The target is filamentous hemagglutinin from Pseudomonadaceae, possibly a single domain of the protein. Its site consists of an exposed β-strand, the loop after it, and a neighbouring, largely hydrophobic surface. A 93-residue minibinder meets this site with its first strand and first helix.

Target sequence: MSHVDVMSLVGTAVPERLRADGHIACWFVVVDGVMRSGPFTSLDAAGASKAIWLLEMARRQRGPHSLLA

Starting binder sequence: PAVVIEFGDDSLEINVDEKEATKEDQVDAVEVAADAMRKKGPLIIFIEKDGEIIEEISLEDLEEKIRKGEVIVLSGKAFREGPEMILIVTIKN

Co-folded model of the target and the binder:
């Protein structure tokens, strides 16, 4: 079963283009250790992306026909 | 990376690479964590050393201790306790 997490890079780890705009953090959605979306400049945006990923995982686990019967 | 924060639903974990993280990286880490938890409820911050809670501290006082070099942040963990959010920051001197 896949693990979906939100991860933040902070301070000097933040990409320079975001630091130049004054951001001290950025957020990513990580699935099984692989960055799938980001960088986001808010936790809420990353959380919304995580929710979409979790919904997709739930659909795959149930199968497209399992709930119609 | 010098600082990474992993987020759960009502929780987070701060991971600091002590050899790479500057004082300002540590300040940014506690600020980001505190801001995230304050959105979920009233926040209480503790510093902990060697498994013992040392004191309850304001974010501003913790940041000042970091900038003065009085503490070094090793890690942090936040979670919900009833209506409140708790952030425990593990330090060394």
């Amino acid at each position: 079963m896949s693990h979906v997490d939100v991860m933040s890079l902070v301070g000097t780890a933040v990409p320079e283009r975001l630091r130049a705009d004054g951001h001290i953090a950025c957020w990513f959605v990580v699935v099984d250790g692989v960055m799938r979306s980001g960088p986001f400049t808010s936790l809420d945006a990353a959380g919304a992306s995580k929710a979409i990923w979790l919904l997709e995982m739930a659909r795959r686990q149930r199968g497209p026909h399992s709930l119609l019967a | 990376p010098a600082v990474v924060i992993e987020f759960g639903d009502d929780s987070l974990e701060i991971n600091v690479d002590e050899k790479e993280a500057t004082k300002e990286d540590q300040v940014d880490a506690v600020e980001v964590a505190a801001d995230a938890m304050r959105k979920k409820g009233p926040l209480i911050i503790f510093i902990e050393k060697d498994g013992e809670i040392i004191e309850e501290i304001s974010l501003e006082d913790l940041e000042e201790k970091i900038r003065k070099g009085e503490v070094i942040v090793l890690s942090g963990k936040a979670f919900r306790e009833g209506p409140e959010m708790i952030l425990i920051v593990t330090i060394k001197n």

All structures and outcomes here are computed predictions, and none has been confirmed by experiment.

Problem: Ile5, on the binder's first strand, makes a backbone hydrogen bond with target Ser8 and rests against target Val10. What happens with leucine in place of Ile5?

Solution: The mutant scores far below the starting design, which remains the running best. No reliable binding pose emerges. Leucine lacks isoleucine's β-branching, so it may suit the strand and the nearby target surface less well.

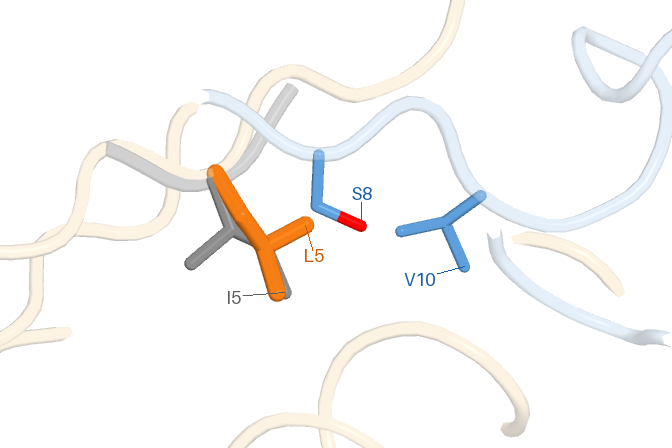
Leucine (orange) in place of Ile5 (gray), overlaid on the earlier pose, with target Ser8 and Val10 (blue). Each close-up shows one of several predicted models, with close polar atoms joined by dashes; the text goes by what most predictions agree on, which may be fewer bonds.

Problem: Neither Glu31 in the binder's first helix nor Leu59 in its second keeps steady contact with the target. How does a mutant fare with isoleucine in place of Glu31 and glutamate in place of Leu59?

Solution: It is far superior by the score and becomes the running best, carrying both mutations forward. Ile31 lies against target Ile24, while Glu59 makes no lasting contact. The added hydrophobic packing is a plausible reason, though neither mutation is tested alone.

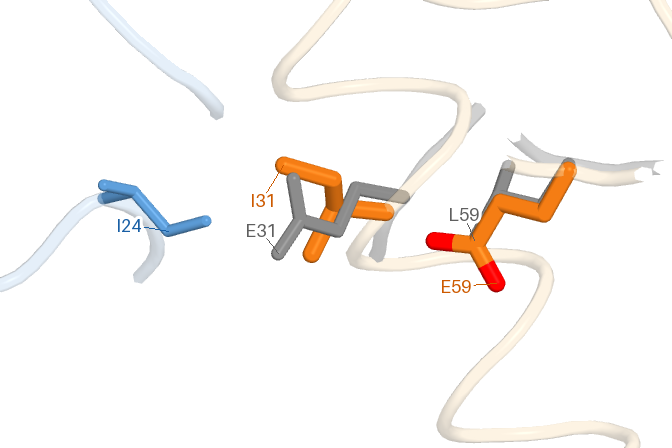
Isoleucine in place of Glu31 and glutamate in place of Leu59, with target Ile24.

Problem: Binder Val4 touches target Met7, and binder Ile5 meets target Ser8 and Val10. What follows from threonine in place of Val4 and valine in place of Ile5?

Solution: The pair is predicted to impair binding and is dropped. Thr4 only grazes the target strand, and Val5 keeps the backbone bond but no longer reaches target Val10. Binder Val32 also loses target Ala25, so reduced hydrophobic contact is the likely cost.

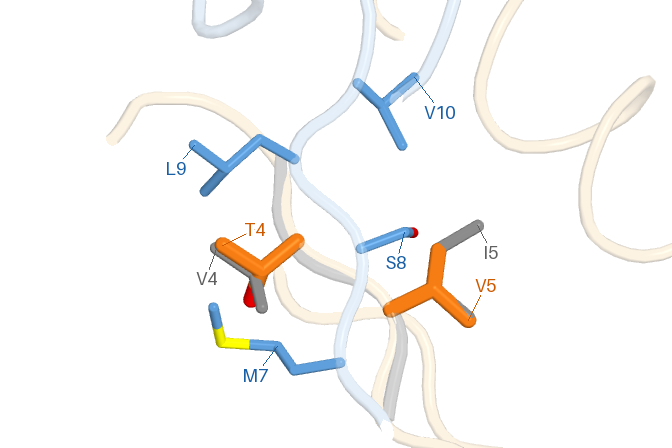
Threonine in place of Val4 and valine in place of Ile5, with target Met7 through Val10.

Problem: Binder Phe7 pairs with the backbone of target Val6 and contacts target Met7, Ser8, Trp27 and Leu43, while binder Ile5 covers target Val10. What is the effect of methionine in place of Ile5 and tyrosine in place of Phe7?

Solution: This mutant scores above the running best and replaces it. Met5 preserves the contacts of isoleucine. Tyr7 retains the ring's packing and adds hydrogen bonds to target Ser8 and Trp27, suggesting that this pocket has polar partners for a hydroxyl.

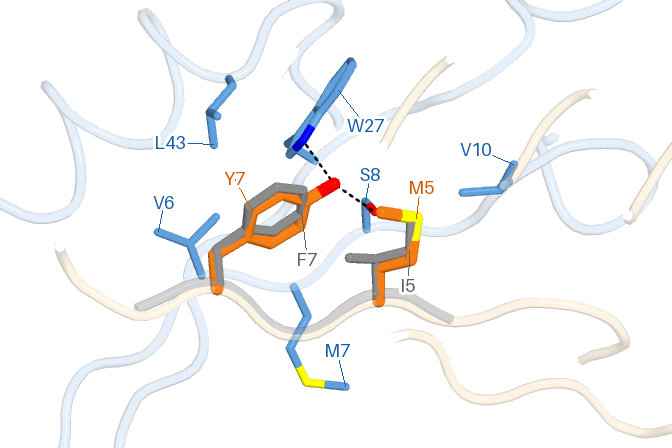
Tyrosine in place of Phe7 and methionine in place of Ile5, with target Val6, Ser8, Val10, Trp27 and Leu43.

Problem: On the binder's first helix, Asp28 sits against target Gly11 and Ile24, and Ile31 shares the latter. What about valine in place of Asp28 and methionine in place of Ile31?

Solution: The result is far inferior by the score. Both new residues touch target Ile24, and Val28 trades target Gly11 for Val10. However, target Val10 loses its backbone bond to binder Val3 and its packing with binder Met5, so the altered helix may disturb the strand pairing.

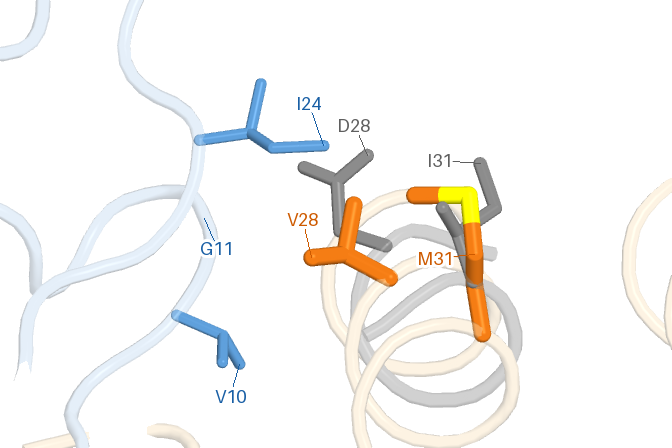
Valine in place of Asp28 and methionine in place of Ile31, with target Val10, Gly11 and Ile24.

Problem: Binder Val32 nestles among target Val10, Ile24 and Ala25, and binder Ala36 just brushes target Leu43. What comes of glycine in place of Val32 and methionine in place of Ala36?

Solution: Together they are predicted to be very harmful, and the binder cannot be placed with confidence. Glycine removes a packing side chain and tends to loosen helices, while methionine may crowd the interface. Either could be responsible.

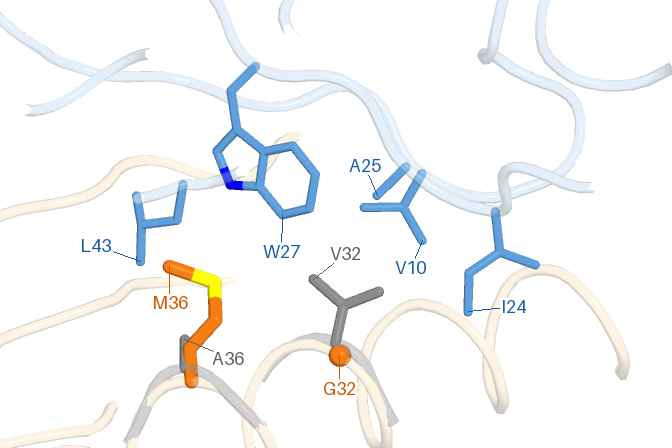
Glycine in place of Val32 and methionine in place of Ala36, overlaid on the earlier pose, with target Val10, Ile24, Ala25 and Leu43.

Problem: Binder Val4 now only skims the target strand, whereas binder Asp25 hydrogen-bonds to the backbone and side chain of target Thr12. How do isoleucine in place of Val4 and glycine in place of Asp25 perform?

Solution: The mutant scores far below the running best. Ile4 remains peripheral, Gly25 loses the bonds to target Thr12, and binder Val3 loses its backbone bond to target Val10. The aspartate probably helps anchor this end of the interface, although its effect is not isolated.

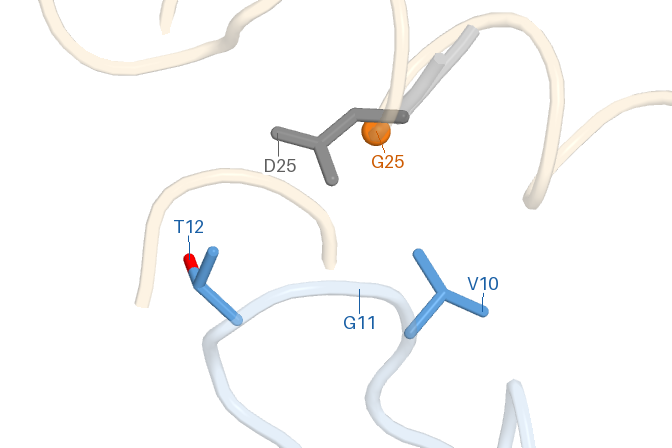
Glycine in place of Asp25, with target Val10, Gly11 and Thr12.

Problem: Glu6, on the binder's first strand, leans on target Met7. What does tryptophan in place of Glu6 do?

Solution: It is predicted to impair binding severely. The pose shifts, and Trp6 takes up contacts with target Val6, Ser8 and Leu43 like those Tyr7 makes in the running best. The backbone bond to target Ser8 passes from binder Met5 to Val4. The new ring seems to compete for the aromatic pocket, pulling the strand out of register.

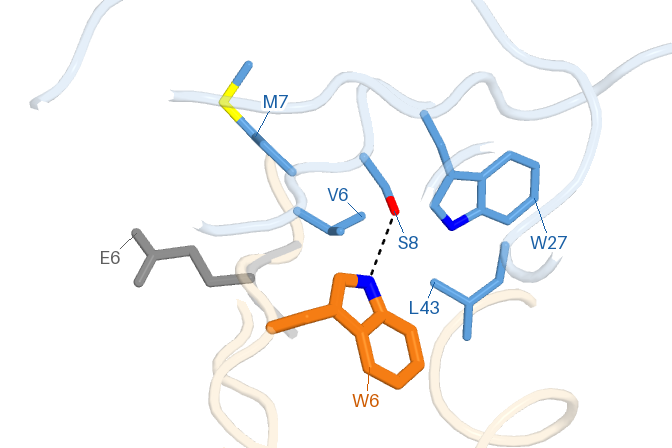
Tryptophan in place of Glu6, with target Val6, Met7, Ser8, Trp27 and Leu43.

Problem: Binder Met5 bonds to the backbone of target Ser8 and lies against target Val10. What happens with isoleucine in place of Met5?

Solution: The mutation is predicted to be helpful, and this mutant becomes the running best. Its contacts are the same and do not explain the gain, though β-branching may favor the strand. The design now differs from the earlier running best with Ile31 and Phe7 only by Tyr7, so the tyrosine earns credit of its own.

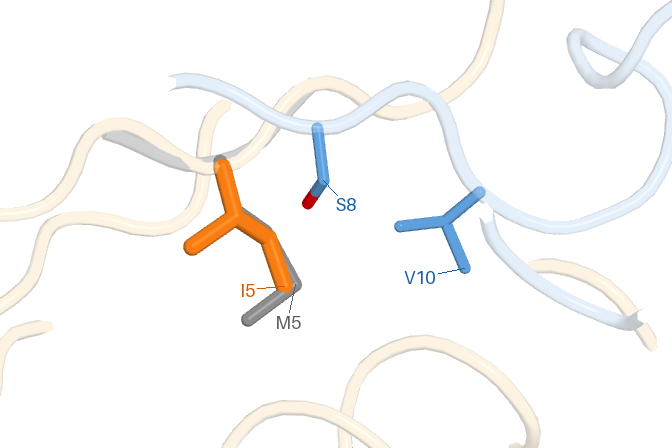
Isoleucine in place of Met5, with target Ser8 and Val10.

Problem: Binder Tyr7 hydrogen-bonds to target Ser8 and Trp27, and binder Asp28 adjoins target Gly11 and Ile24. How does the design respond to phenylalanine in place of Tyr7 and tyrosine in place of Asp28?

Solution: By the score, it is far inferior. Phe7 cannot make the hydroxyl's bonds. Tyr28 reaches target Val10, which loses its backbone bond to binder Val3 and its packing with binder Ile5. Lost polar contacts and crowding may both contribute.

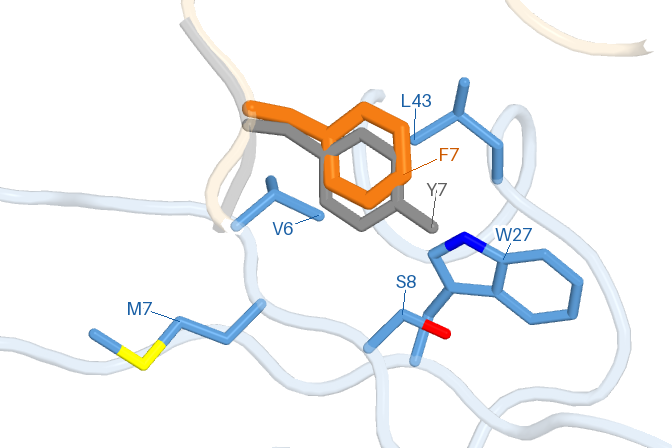
Phenylalanine in place of Tyr7, with target Val6, Ser8, Trp27 and Leu43.

Problem: Binder Asp28 contacts target Gly11 and Ile24, and binder Val32 contacts target Ile24 and Ala25. What results from valine in place of Asp28 and tryptophan in place of Val32?

Solution: The mutant scores far below the running best and yields no dependable pose. Tryptophan may be too large for the space valine fills, but Val28 also appears in an earlier low-scoring mutant and could share the blame.

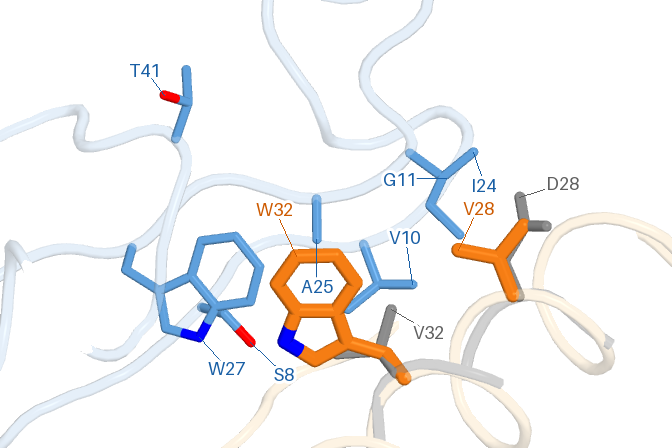
Tryptophan in place of Val32 and valine in place of Asp28, overlaid on the earlier pose, with target Val10, Gly11, Ile24, Ala25 and Trp27.

Problem: Binder Tyr7 bonds to target Ser8 and Trp27, while Lys19, in a binder loop, has no steady target partner. What about phenylalanine in place of Tyr7 and glutamate in place of Lys19?

Solution: This combination is predicted to be very harmful. Phe7 keeps most of the packing but lacks the side-chain hydrogen bonds, and Glu19 finds no partner either. The missing hydroxyl is the likelier cause, though the charge reversal cannot be excluded.

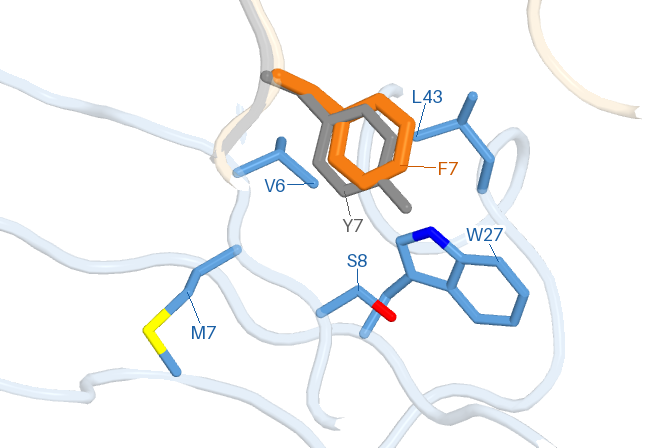
Phenylalanine in place of Tyr7, beside target Met7, Ser8, Trp27 and Leu43.

Problem: Binder Glu6 lightly touches target Val6 and Met7, as binder Ala36 does target Leu43. What is the effect of arginine in place of Glu6 and leucine in place of Ala36?

Solution: The mutant is far inferior by the score. Arg6 stays marginal and Leu36 settles against target Leu43, but the salt bridge from binder Lys39 to target Asp44 disappears, as does the backbone bond from binder Val3 to target Val10. Added bulk may cost more than the new packing returns.

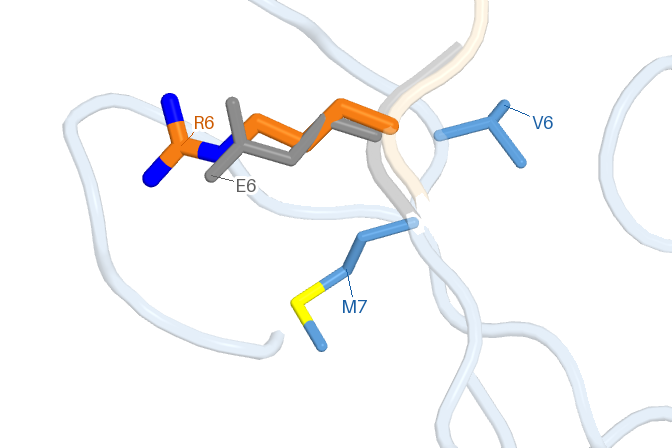
Arginine in place of Glu6, with target Val6 and Met7.

Problem: Binder Tyr7 occupies the pocket by target Trp27 and Leu43, and binder Asp25 holds target Thr12. What follows from methionine in place of Tyr7 and glutamate in place of Asp25?

Solution: Binding is predicted to be greatly impaired, and no trustworthy pose is available to show why. Methionine offers neither ring nor hydroxyl, and glutamate may be too long to reproduce aspartate's hydrogen bonds.

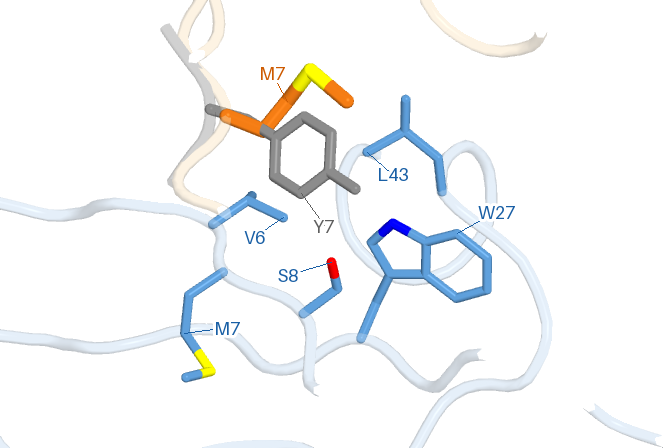
Methionine in place of Tyr7, overlaid on the earlier pose, with target Val6, Ser8, Trp27 and Leu43.

Problem: Binder Asp25 bonds to target Thr12, and binder Val32 rests on target Ile24 and Ala25. How do glutamine in place of Asp25 and isoleucine in place of Val32 fare?

Solution: They score far below the running best. Gln25 still bonds to target Thr12, but not to its backbone, and Ile32 extends to target Trp27. The pose shifts and contacts with target Val10 and Gly11 are lost, suggesting little room for longer side chains here.

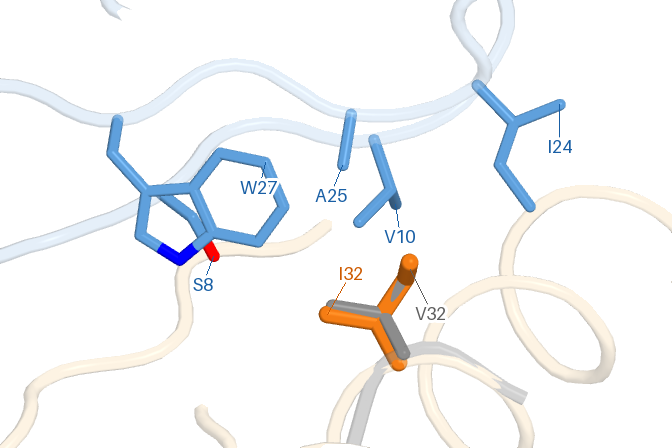
Isoleucine in place of Val32, with target Val10, Ile24, Ala25 and Trp27.

Problem: Binder Ile5 covers target Val10, and binder Tyr7 bonds to target Ser8 and Trp27. What happens with valine in place of Ile5 and phenylalanine in place of Tyr7?

Solution: The pair is predicted to be very harmful. Both residues keep their backbone bonds, but Val5 falls short of target Val10 and Phe7 lacks the hydroxyl's bonds. Binder Val32 gains contact with target Val10, apparently without compensating.

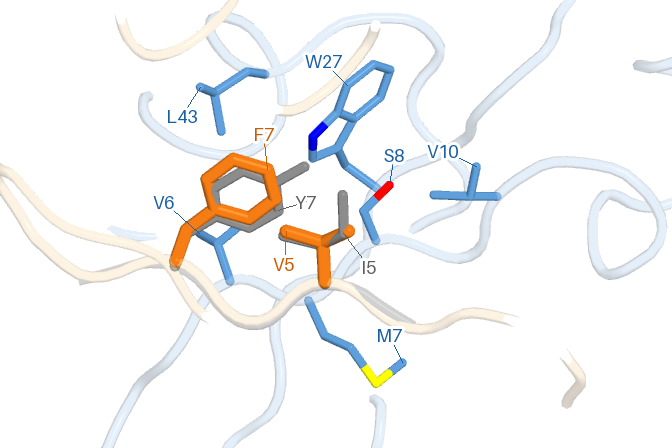
Phenylalanine in place of Tyr7 and valine in place of Ile5, with target Ser8, Val10 and Trp27.

Problem: Pro1, at the binder's amino terminus, sits against target Leu9. What does isoleucine in place of Pro1 do?

Solution: It scores below the running best and is not kept. Ile1 still touches target Leu9, so the contacts leave the difference unexplained.

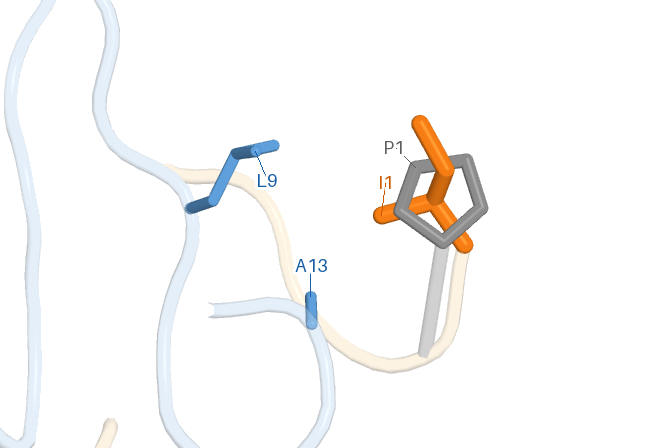
Isoleucine in place of Pro1, with target Leu9 and Ala13.

The best design overall has tyrosine in place of Phe7, isoleucine in place of Glu31 and glutamate in place of Leu59. It scores far above the start, and its interface is predicted with confidence.

Final binder sequence: PAVVIEYGDDSLEINVDEKEATKEDQVDAVIVAADAMRKKGPLIIFIEKDGEIIEEISEEDLEEKIRKGEVIVLSGKAFREGPEMILIVTIKN

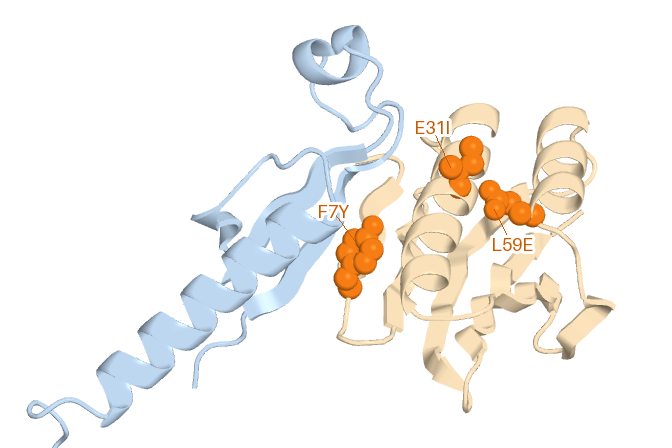
The whole final complex, with the target pale blue, the binder pale orange and the side chains that differ from the start as orange spheres.

The predictions favor a binder strand that pairs in register with the target's, joining binder Val3, Ile5 and Tyr7 to target Val10, Ser8 and Val6, respectively. Binder position 7 does best with tyrosine, whose ring fills the pocket while its hydroxyl bonds to target Ser8 and Trp27. Position 5 does best with isoleucine, which combines β-branching with enough length to reach target Val10, and proline is preferred to isoleucine at position 1.

On the binder's helix, the favored design sets the short polar Asp25 and Asp28 against the target loop at Thr12 and Gly11, the hydrophobic Ile31 and Val32 against target Ile24, and Lys39 opposite target Asp44. The evidence for these positions is less direct, since it comes from paired mutations and modelled contacts. The predictions argue against a competing aromatic ring at binder position 6, removing the hydroxyl at 7, replacing either aspartate, stripping or enlarging the side chain at 32, and adding bulk at 36. A new contact is unlikely to help if it costs the backbone pairing with target Val10.